# Nanobody side chains against a Salinispora H-type lectin domain

An exposed sheet of strands poses a mixed chemical problem: a binder has to cover hydrophobic side chains without stranding the polar groups beside them. Here that surface, with its adjoining loops, belonged to an H-type lectin domain-containing protein from Salinispora, and the binder was a nanobody. All structures and binding outcomes were computed, and none was measured in an experiment.

Target sequence: MTHWQSGMYITPARLGERESDEVAVSFVDLTSHTQVVTFAAPFAAPPHVSTQIVSGSGAAARWESRPINISTTGFTLFLYRGDGSVSPSTWTDVPVQWIAVL

Starting nanobody: EVQLVESGGGLVQAGGSLRLFCAASGFTFDLSITAWLRQAPGKRREWVAYIIGEGDTIYADSVRDRFTISRDNAKNTVSLQMNSLKPEDTAIYFCAARRIPVSSDESPRDDFEHWGQGTQVTVSS

Structure prediction before any mutation:
């Protein structure tokens, strides 16, 4: 195998070790929220996870997302006000995208 | 019964430091979401710092680089080191905590399940 296939580059088997999806998040009158996300298939080890709130306006504009409690089977999506506010918000089907990569 | 008890508040001059402690009984801070919040006179309550799960931390912009939240799992305490204190940091400081759900079968809960009574911090000019 060449250097770029076995060293600095992801092999085809390791490229198959990723999952991504989008969850629609709804809640009423909260200042932070947690939501369990379960992977469709478990990873061999806890993956690296990135999350992003898709909507940048309205109720979600000042909120941040963070994956916590990452395991081989899932993670918990943690949503909070990035500006320190505890003013409650109501979300209806706010999209949050995530990607998990081993 | 769960109790959270804050301590370490008091009067301090601007530029000084203070360390707050939150001790729990009937609740374990390890692998939880714990926060310090504060409420200044005439203002809405705000969160100041989170310590989450295995030890990840999040800070409000107003205290970033001045405050440090930490957790001692052996003593089951969470603390807030406050440096370079300013008069605008004057507030009642609250410790609050909740469990992180571990399965999709668990119902959402309130922001925090348990609250302390608060400890006063006063920063004089």
């Amino acid at each position: 195998m060449t250097h770029w296939q076995s060293g600095m580059y992801i092999t085809p088997a390791r490229l198959g070790e990723r999952e991504s999806d989008e969850v629609a998040v709804s809640f009423v009158d909260l200042t932070s929220h947690t939501q369990v996300v379960t992977f469709a298939a478990p990873f061999a080890a806890p993956p690296h996870v990135s999350t992003q709130i898709v909507s940048g306006s309205g109720a979600a504009a000042r909120w941040e997302s963070r994956p916590i409690n990452i395991s081989t089977t899932g993670f918990t999506l943690f949503l909070y006000r990035g500006d320190g506010s505890v003013s409650p918000s109501t979300w209806t089907d706010v999209p949050v995208q995530w990607i998990a990569v081993l | 019964e769960v109790q959270l008890v804050e301590s370490g508040g008091g009067l301090v001059q601007a530029g000084g430091s203070l360390r707050l402690f939150c001790a729990a009984s009937g609740f374990t801070f390890d692998l939880s979401i714990t926060a310090w919040l504060r409420q200044a006179p005439g203002k809405r309550r705000e969160w100041v710092a989170y310590i989450i799960g295995e030890g990840d931390t999040i800070y409000a912009d107003s205290v970033r680089d001045r405050f440090t939240i930490s957790r001692d799992n052996a003593k089951n305490t969470v603390s807030l080191q406050m440096n370079s204190l300013k008069p605008e940091d004057t507030a009642i400081y609250f410790c609050a905590a909740r469990r992180i759900p571990v399965s999709s079968d668990e119902s959402p809960r309130d922001d925090f399940e348990h609250w302390g009574q608060g400890t006063q911090v006063t920063v004089s000019s």

Numbering is sequential along each chain and follows no antibody scheme. Every swap was made in the binder, and each variant was compared with the parent sequence, meaning the best design up to that point.

At the start, binder I33 in CDR1 and Y50, I52 and I58 in CDR2 gathered around target F78. Framework W47 lay against target Y80, R81, G82 and G84, while framework R45 met target V86. In CDR3, I100 covered target I68 and T76, P101 rested on target T34 and V36, and D111 hydrogen-bonded to target T31 and S32.

## CDR2 and CDR3 across the strands

The variant with I to F at position 58 and P to Y at position 101 fell far short of the parent sequence in predicted binding. Binder I58 had nestled against target R66, F78 and Y80, and binder P101 had supplemented its packing with a backbone hydrogen bond to target T76. No reliable complex emerged with the two aromatics. Crowding was plausible, but neither swap could be blamed individually.

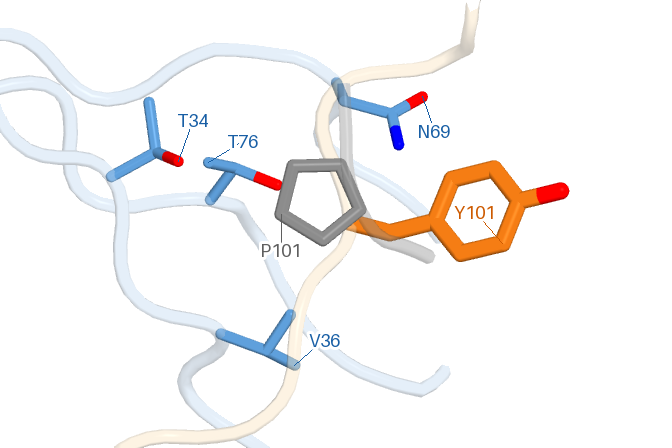
P to Y at position 101 beside target T34, V36, N69 and T76, with the old side chain gray, the new one orange and target residues blue. Only one of the repeated predictions is pictured each time, with dashes for its possible hydrogen bonds; the description keeps to bonds found in a majority of the models.

In this binder, P to R at position 101 reduced predicted binding. Proline's compact ring had fitted against target T34 and V36, whereas the arginine variant could not be placed with confidence. A long, charged side chain probably suited that small patch poorly, and the loop may also have missed proline's stiffness.

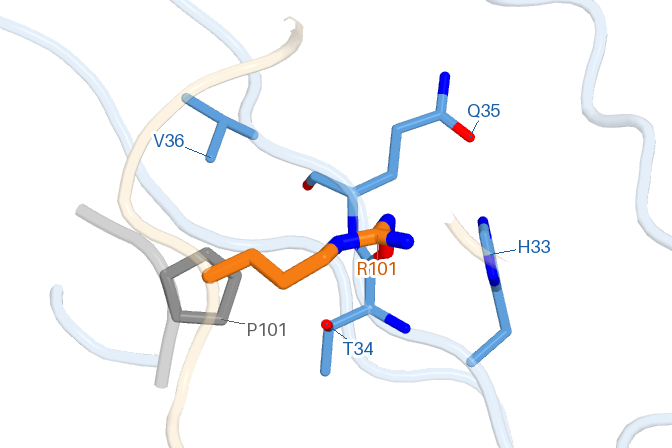
P to R at position 101, with target H33, T34, Q35 and V36.

With T to D at position 57 and R to H at position 98, the modeled hold on the target was looser. The backbone of binder T57 had hydrogen-bonded to target R66, which D57 only grazed. Binder R98 had brushed target S32, H33 and T34, and H98 kept just a faint contact with T34. The lost bond may have mattered, although the swaps were not separated.

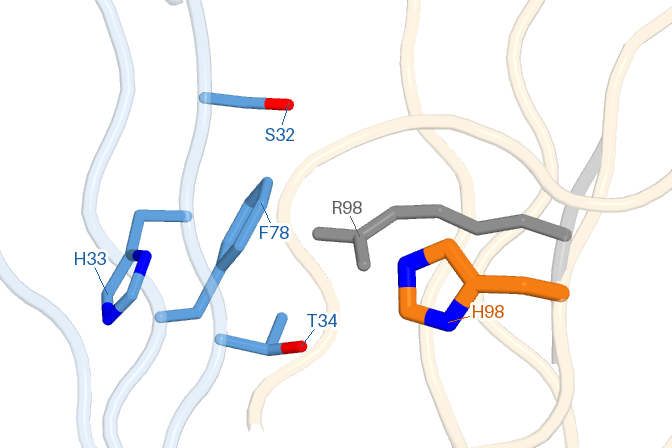
R to H at position 98, near target S32, H33, T34 and F78.

The variant with I to Y at position 58 underperformed the parent sequence by a wide margin in predicted binding. Isoleucine's contacts with target R66, F78 and Y80 gave way to an uncertain placement. Because this swap came alone, it suggested that the space among those large target side chains could not readily take an aromatic ring.

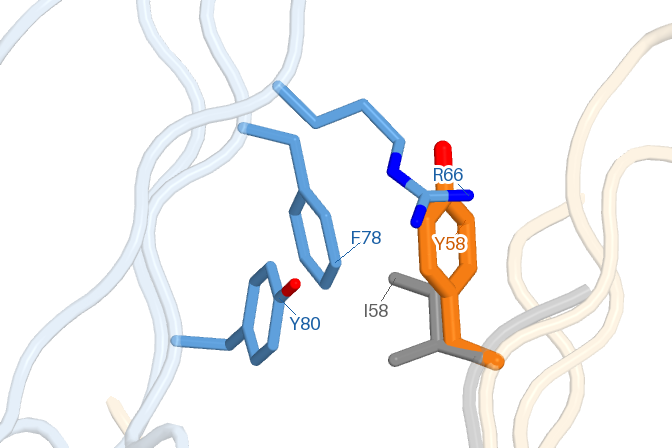
I to Y at position 58, overlaid on the parent's pose with target R66, F78 and Y80.

Swapping R to E at position 98 sharply reduced predicted binding. Arginine had made only glancing contact with target S32, H33 and T34, yet the glutamate variant had no dependable pose. Such faint contacts did not explain the size of the loss, though a negative charge may have been unwelcome there.

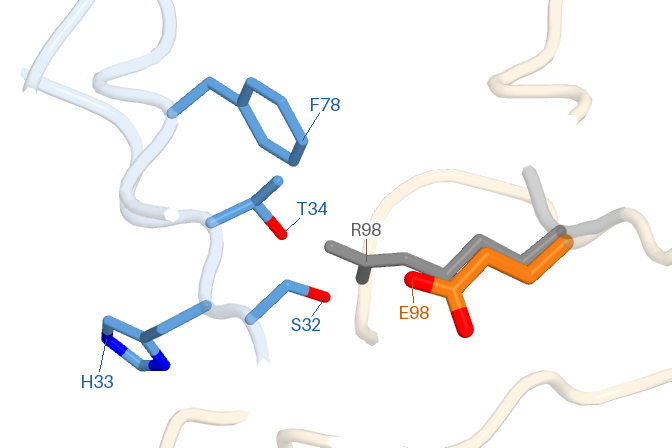
R to E at position 98, overlaid on the parent's pose with target S32, H33, T34 and F78.

Pairing Y to N at position 50 with I to V at position 58 left the computed hold much looser. Both original binder residues had leaned on target F78, and the variant could not be positioned reliably. Shrinking them together probably left that ring poorly covered, with each swap's share unknown.

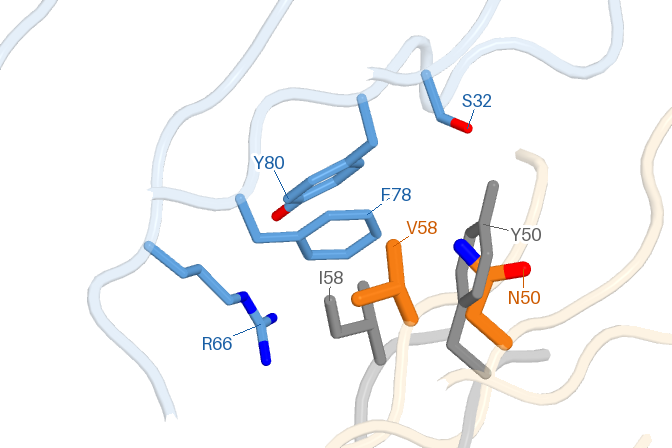
Y to N at position 50 and I to V at position 58, with target S32, R66, F78 and Y80.

The variant carrying T to W at position 57 and S to F at position 104 was predicted to bind far less well than the parent sequence. Binder T57 had reached target R66 through its backbone, and binder S104 had skimmed target V36. With large rings at both positions, no convincing complex formed in the model, so the cause stayed unclear. The starting design remained the parent sequence.

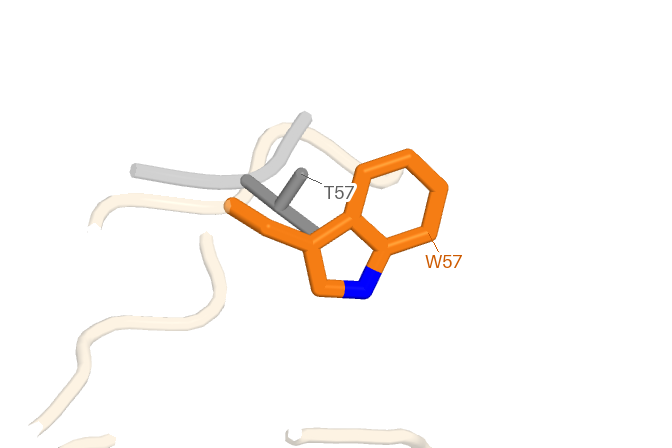
T to W at position 57, with no target residue near enough to be drawn.

## CDR1 and CDR3 around target S32, T34 and F78

Together, R to Y at position 98 and V to T at position 102 boosted predicted binding. Where arginine had hardly engaged, binder Y98 hydrogen-bonded to target S32 and packed against target T34, which binder I33 now also reached. Binder V102 had grazed target V36 and N69, while T102 made no lasting contact. The contacts pointed toward tyrosine's ring and hydroxyl, but no variant isolated that swap. Both were carried forward.

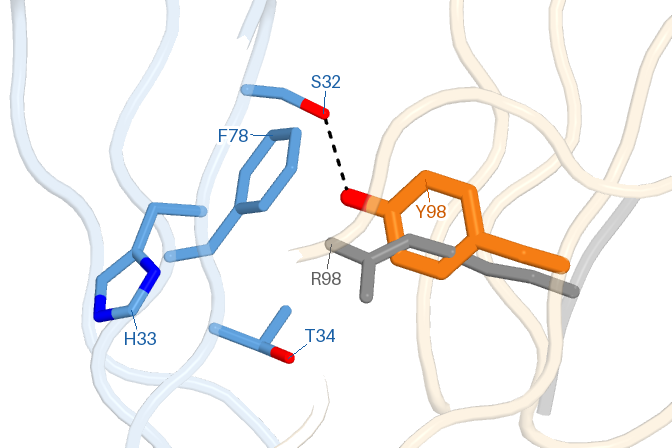
R to Y at position 98, alongside target S32, H33, T34 and F78.

After I to V at position 33, the modeled hold was tighter. Isoleucine had touched target T34 and F78, whereas valine kept only F78, and binder I100 lost its contact with target I68. These losses did not explain the gain, although a shorter branched side chain may have let its neighbors settle more comfortably. V33 joined the parent sequence.

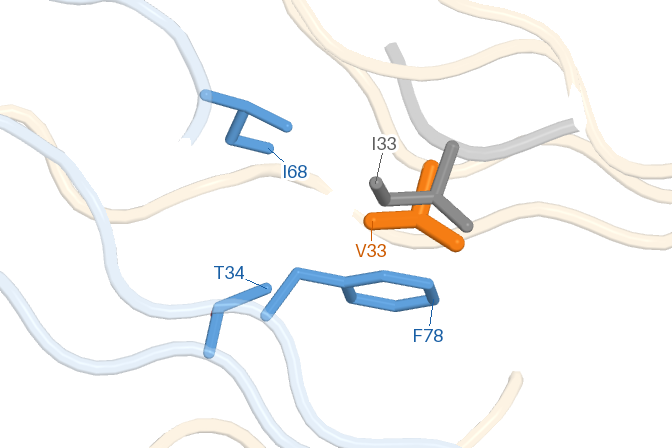
I to V at position 33, with target T34, I68 and F78.

The variant with S to P at position 104 greatly underperformed the parent sequence in predicted binding. Serine had scarcely met target V36, yet proline left the binder without a trustworthy placement. Proline restricts the backbone and removes an amide hydrogen, so it may have distorted CDR3.

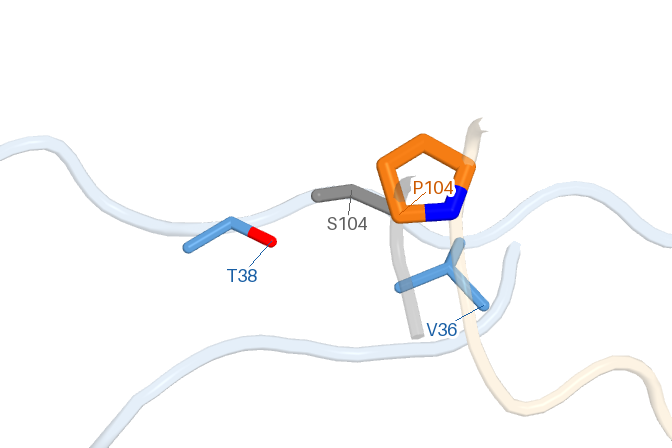
S to P at position 104, overlaid on the parent's pose with target V36 and T38.

In this binder, D to G at position 110 improved predicted binding. Aspartate had only brushed target L30, while glycine's backbone hydrogen-bonded to target S32. Binder P108 gained packing against target Q35, binder R109 paired backbone to backbone with target T34, and binder P101 recovered the bond to target T76 seen at the start. Removing the side chain apparently let the loop lie along the strand. G110 was kept.

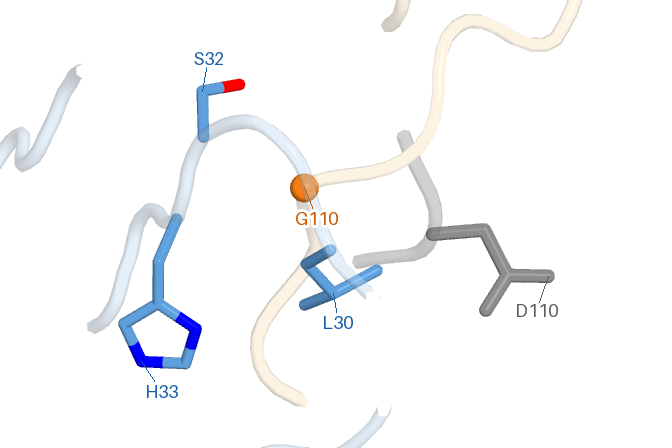
D to G at position 110, with the old binder overlaid on the new pose beside target L30, S32 and H33.

With V to A at position 33, the computed hold became far looser. Valine had rested on target F78, but alanine had no consistent target contact. Binder P101 lost its bond to target T76, although binder G110 gained a backbone-to-backbone bond with target S32. The series suggested a size optimum, with isoleucine somewhat large and alanine too short to reach the ring.

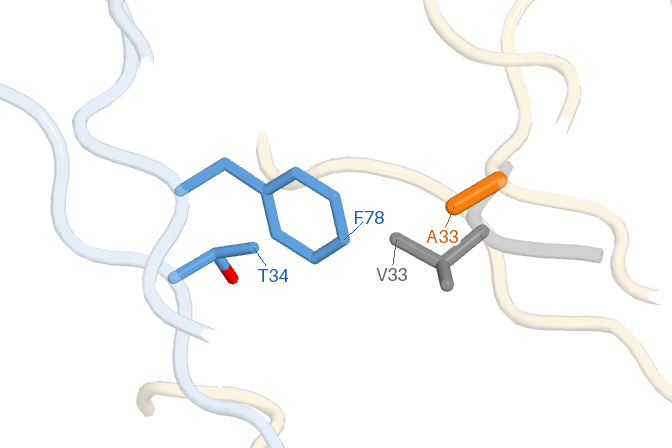
V to A at position 33, near target T34 and F78.

The variant combining V to W at position 33 with S to L at position 104 trailed far behind the parent sequence in predicted binding. Binder V33 had contacted target F78, and binder S104 had lightly touched target V36 and T38. The new pose was uncertain. Tryptophan plausibly overfilled its space, though leucine could have contributed.

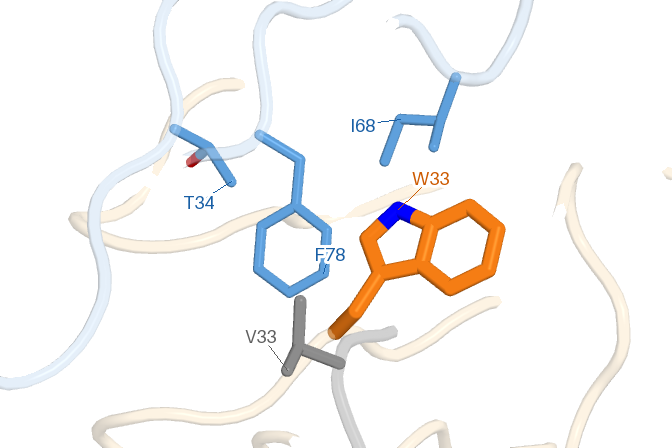
V to W at position 33, with target T34, I68 and F78.

## CDR2 near target R66 and CDR3 along the T34 strand

Swapping I to L at position 58 and F to Y at position 112 reduced predicted binding. Leucine still met target R66, F78 and Y80, and either aromatic at binder position 112 merely grazed target T31. However, target R66 lost both the salt bridge it had made with binder D56 in the parent sequence and its hydrogen bond to the binder's T57 backbone. Leucine's different branching may have shifted CDR2, but it was not tested alone.

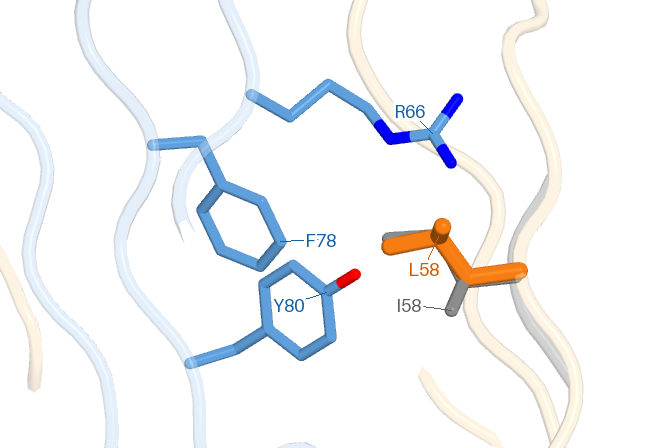
I to L at position 58, among target R66, F78 and Y80.

With G to D at position 53 and P to L at position 108, the modeled hold was much looser. Binder D53 packed against target I68 and N69, which glycine had hardly reached, and bonded to the N69 backbone. Binder L108 traded proline's packing on target H33 and Q35 for faint contact with H33 and T34. Binder D111 regained bonds to target T31, but the binder's D56 salt bridge and P101 hydrogen bond disappeared. The added contacts apparently could not offset those lost.

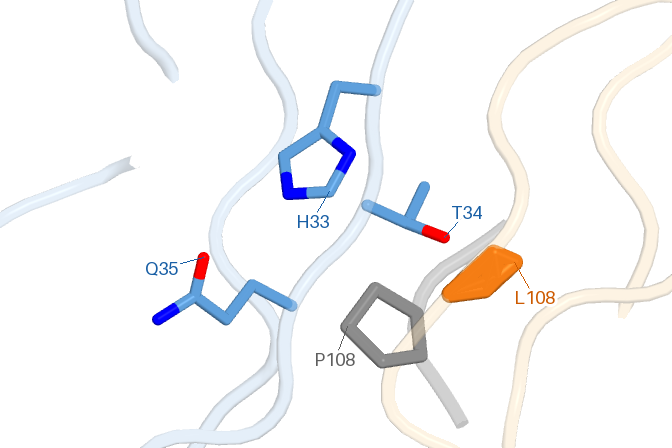
P to L at position 108, beside target H33, T34 and Q35.

The variant with Y to R at position 98 and P to G at position 101 was expected to bind far more weakly than the parent sequence. Binder Y98 had engaged target S32 and T34, while binder P101 had covered target T34, Q35 and V36. Without either ring, no reliable pose remained. Lost packing and a floppier loop were both plausible causes.

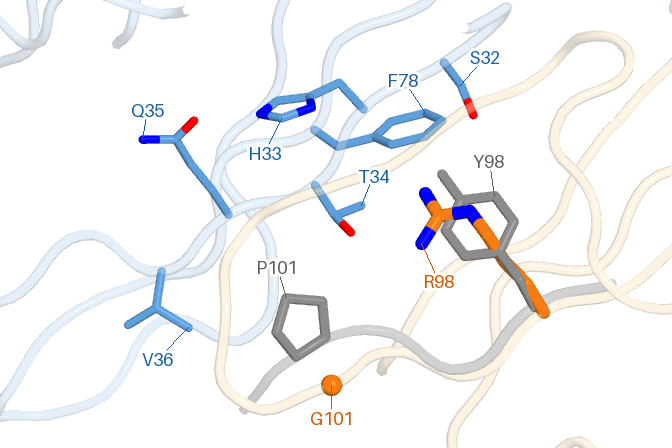
Y to R at position 98 and P to G at position 101, overlaid on the parent's pose with target S32 through V36 and F78.

In this binder, R to G at position 109 greatly reduced predicted binding. Glycine preserved the backbone hydrogen bonds to target T34, so the losses lay elsewhere: binder D56, P101 and P108 lost their links to target R66, T76 and Q35, respectively. A glycine next to binder G110 may have made the loop too flexible.

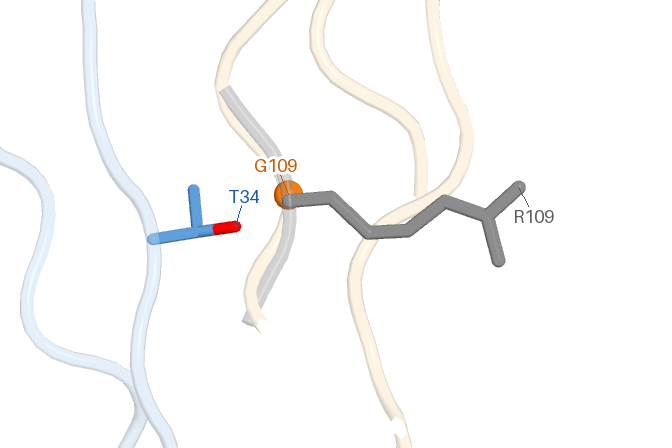
R to G at position 109, with target T34.

After G to V at position 110, the computed hold was looser. Valine lost glycine's backbone bond to target S32 and, like the earlier aspartate, only skimmed target L30. Binder P101 lost its packing on target T34 and V36 and its bond to T76, while binder D56 gained contact with target I68 and binder D111 bonded to target T31. Both side chains tried here seemed to hinder the loop shape that glycine allowed.

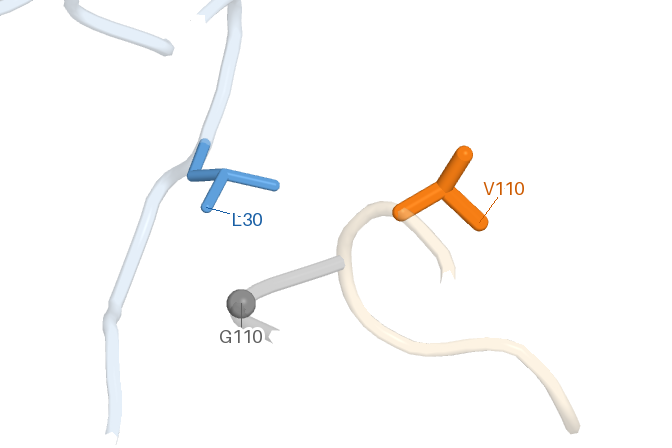
G to V at position 110, with the old binder overlaid on the new pose beside target L30.

## The whole interface

The best design carried I to V at position 33, R to Y at position 98, V to T at position 102 and D to G at position 110. It was predicted to bind far better than the start, and its interface was modeled with confidence.

Final nanobody: EVQLVESGGGLVQAGGSLRLFCAASGFTFDLSVTAWLRQAPGKRREWVAYIIGEGDTIYADSVRDRFTISRDNAKNTVSLQMNSLKPEDTAIYFCAAYRIPTSSDESPRGDFEHWGQGTQVTVSS

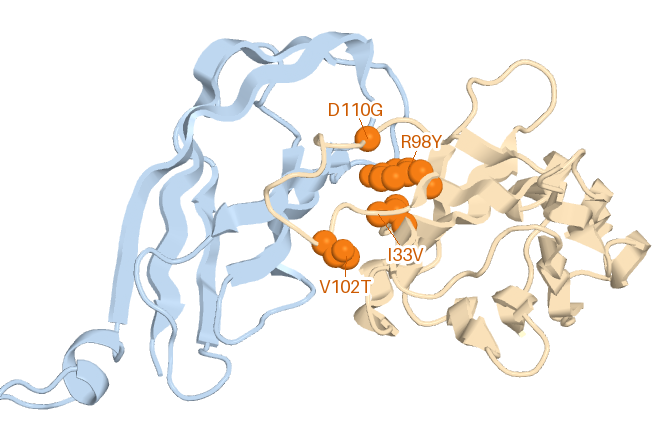
The whole final complex, with the target pale blue, the binder pale orange and side chains that differ from the start as orange spheres.

Around target F78, the predictions favored closely sized hydrophobic side chains: valine at binder position 33 and isoleucine at 58, supported by Y50 and I52. Binder D56 and the T57 backbone held target R66, while framework W47 and R45, which were never varied, covered the target stretch from Y80 to V86.

Along target S32 to V36, the predictions favored a CDR3 that combined ring packing with backbone hydrogen bonds. That meant tyrosine at binder position 98, introduced together with T102, prolines at 101 and 108, arginine at 109 and glycine at 110.

The single swaps that the predictions disfavored were alanine at binder position 33, tyrosine at 58, glutamate at 98, arginine at 101, proline at 104, glycine at 109 and valine at 110. Overall, the models suggested that this target wanted a snug fit and a suitably shaped loop more than extra bulk.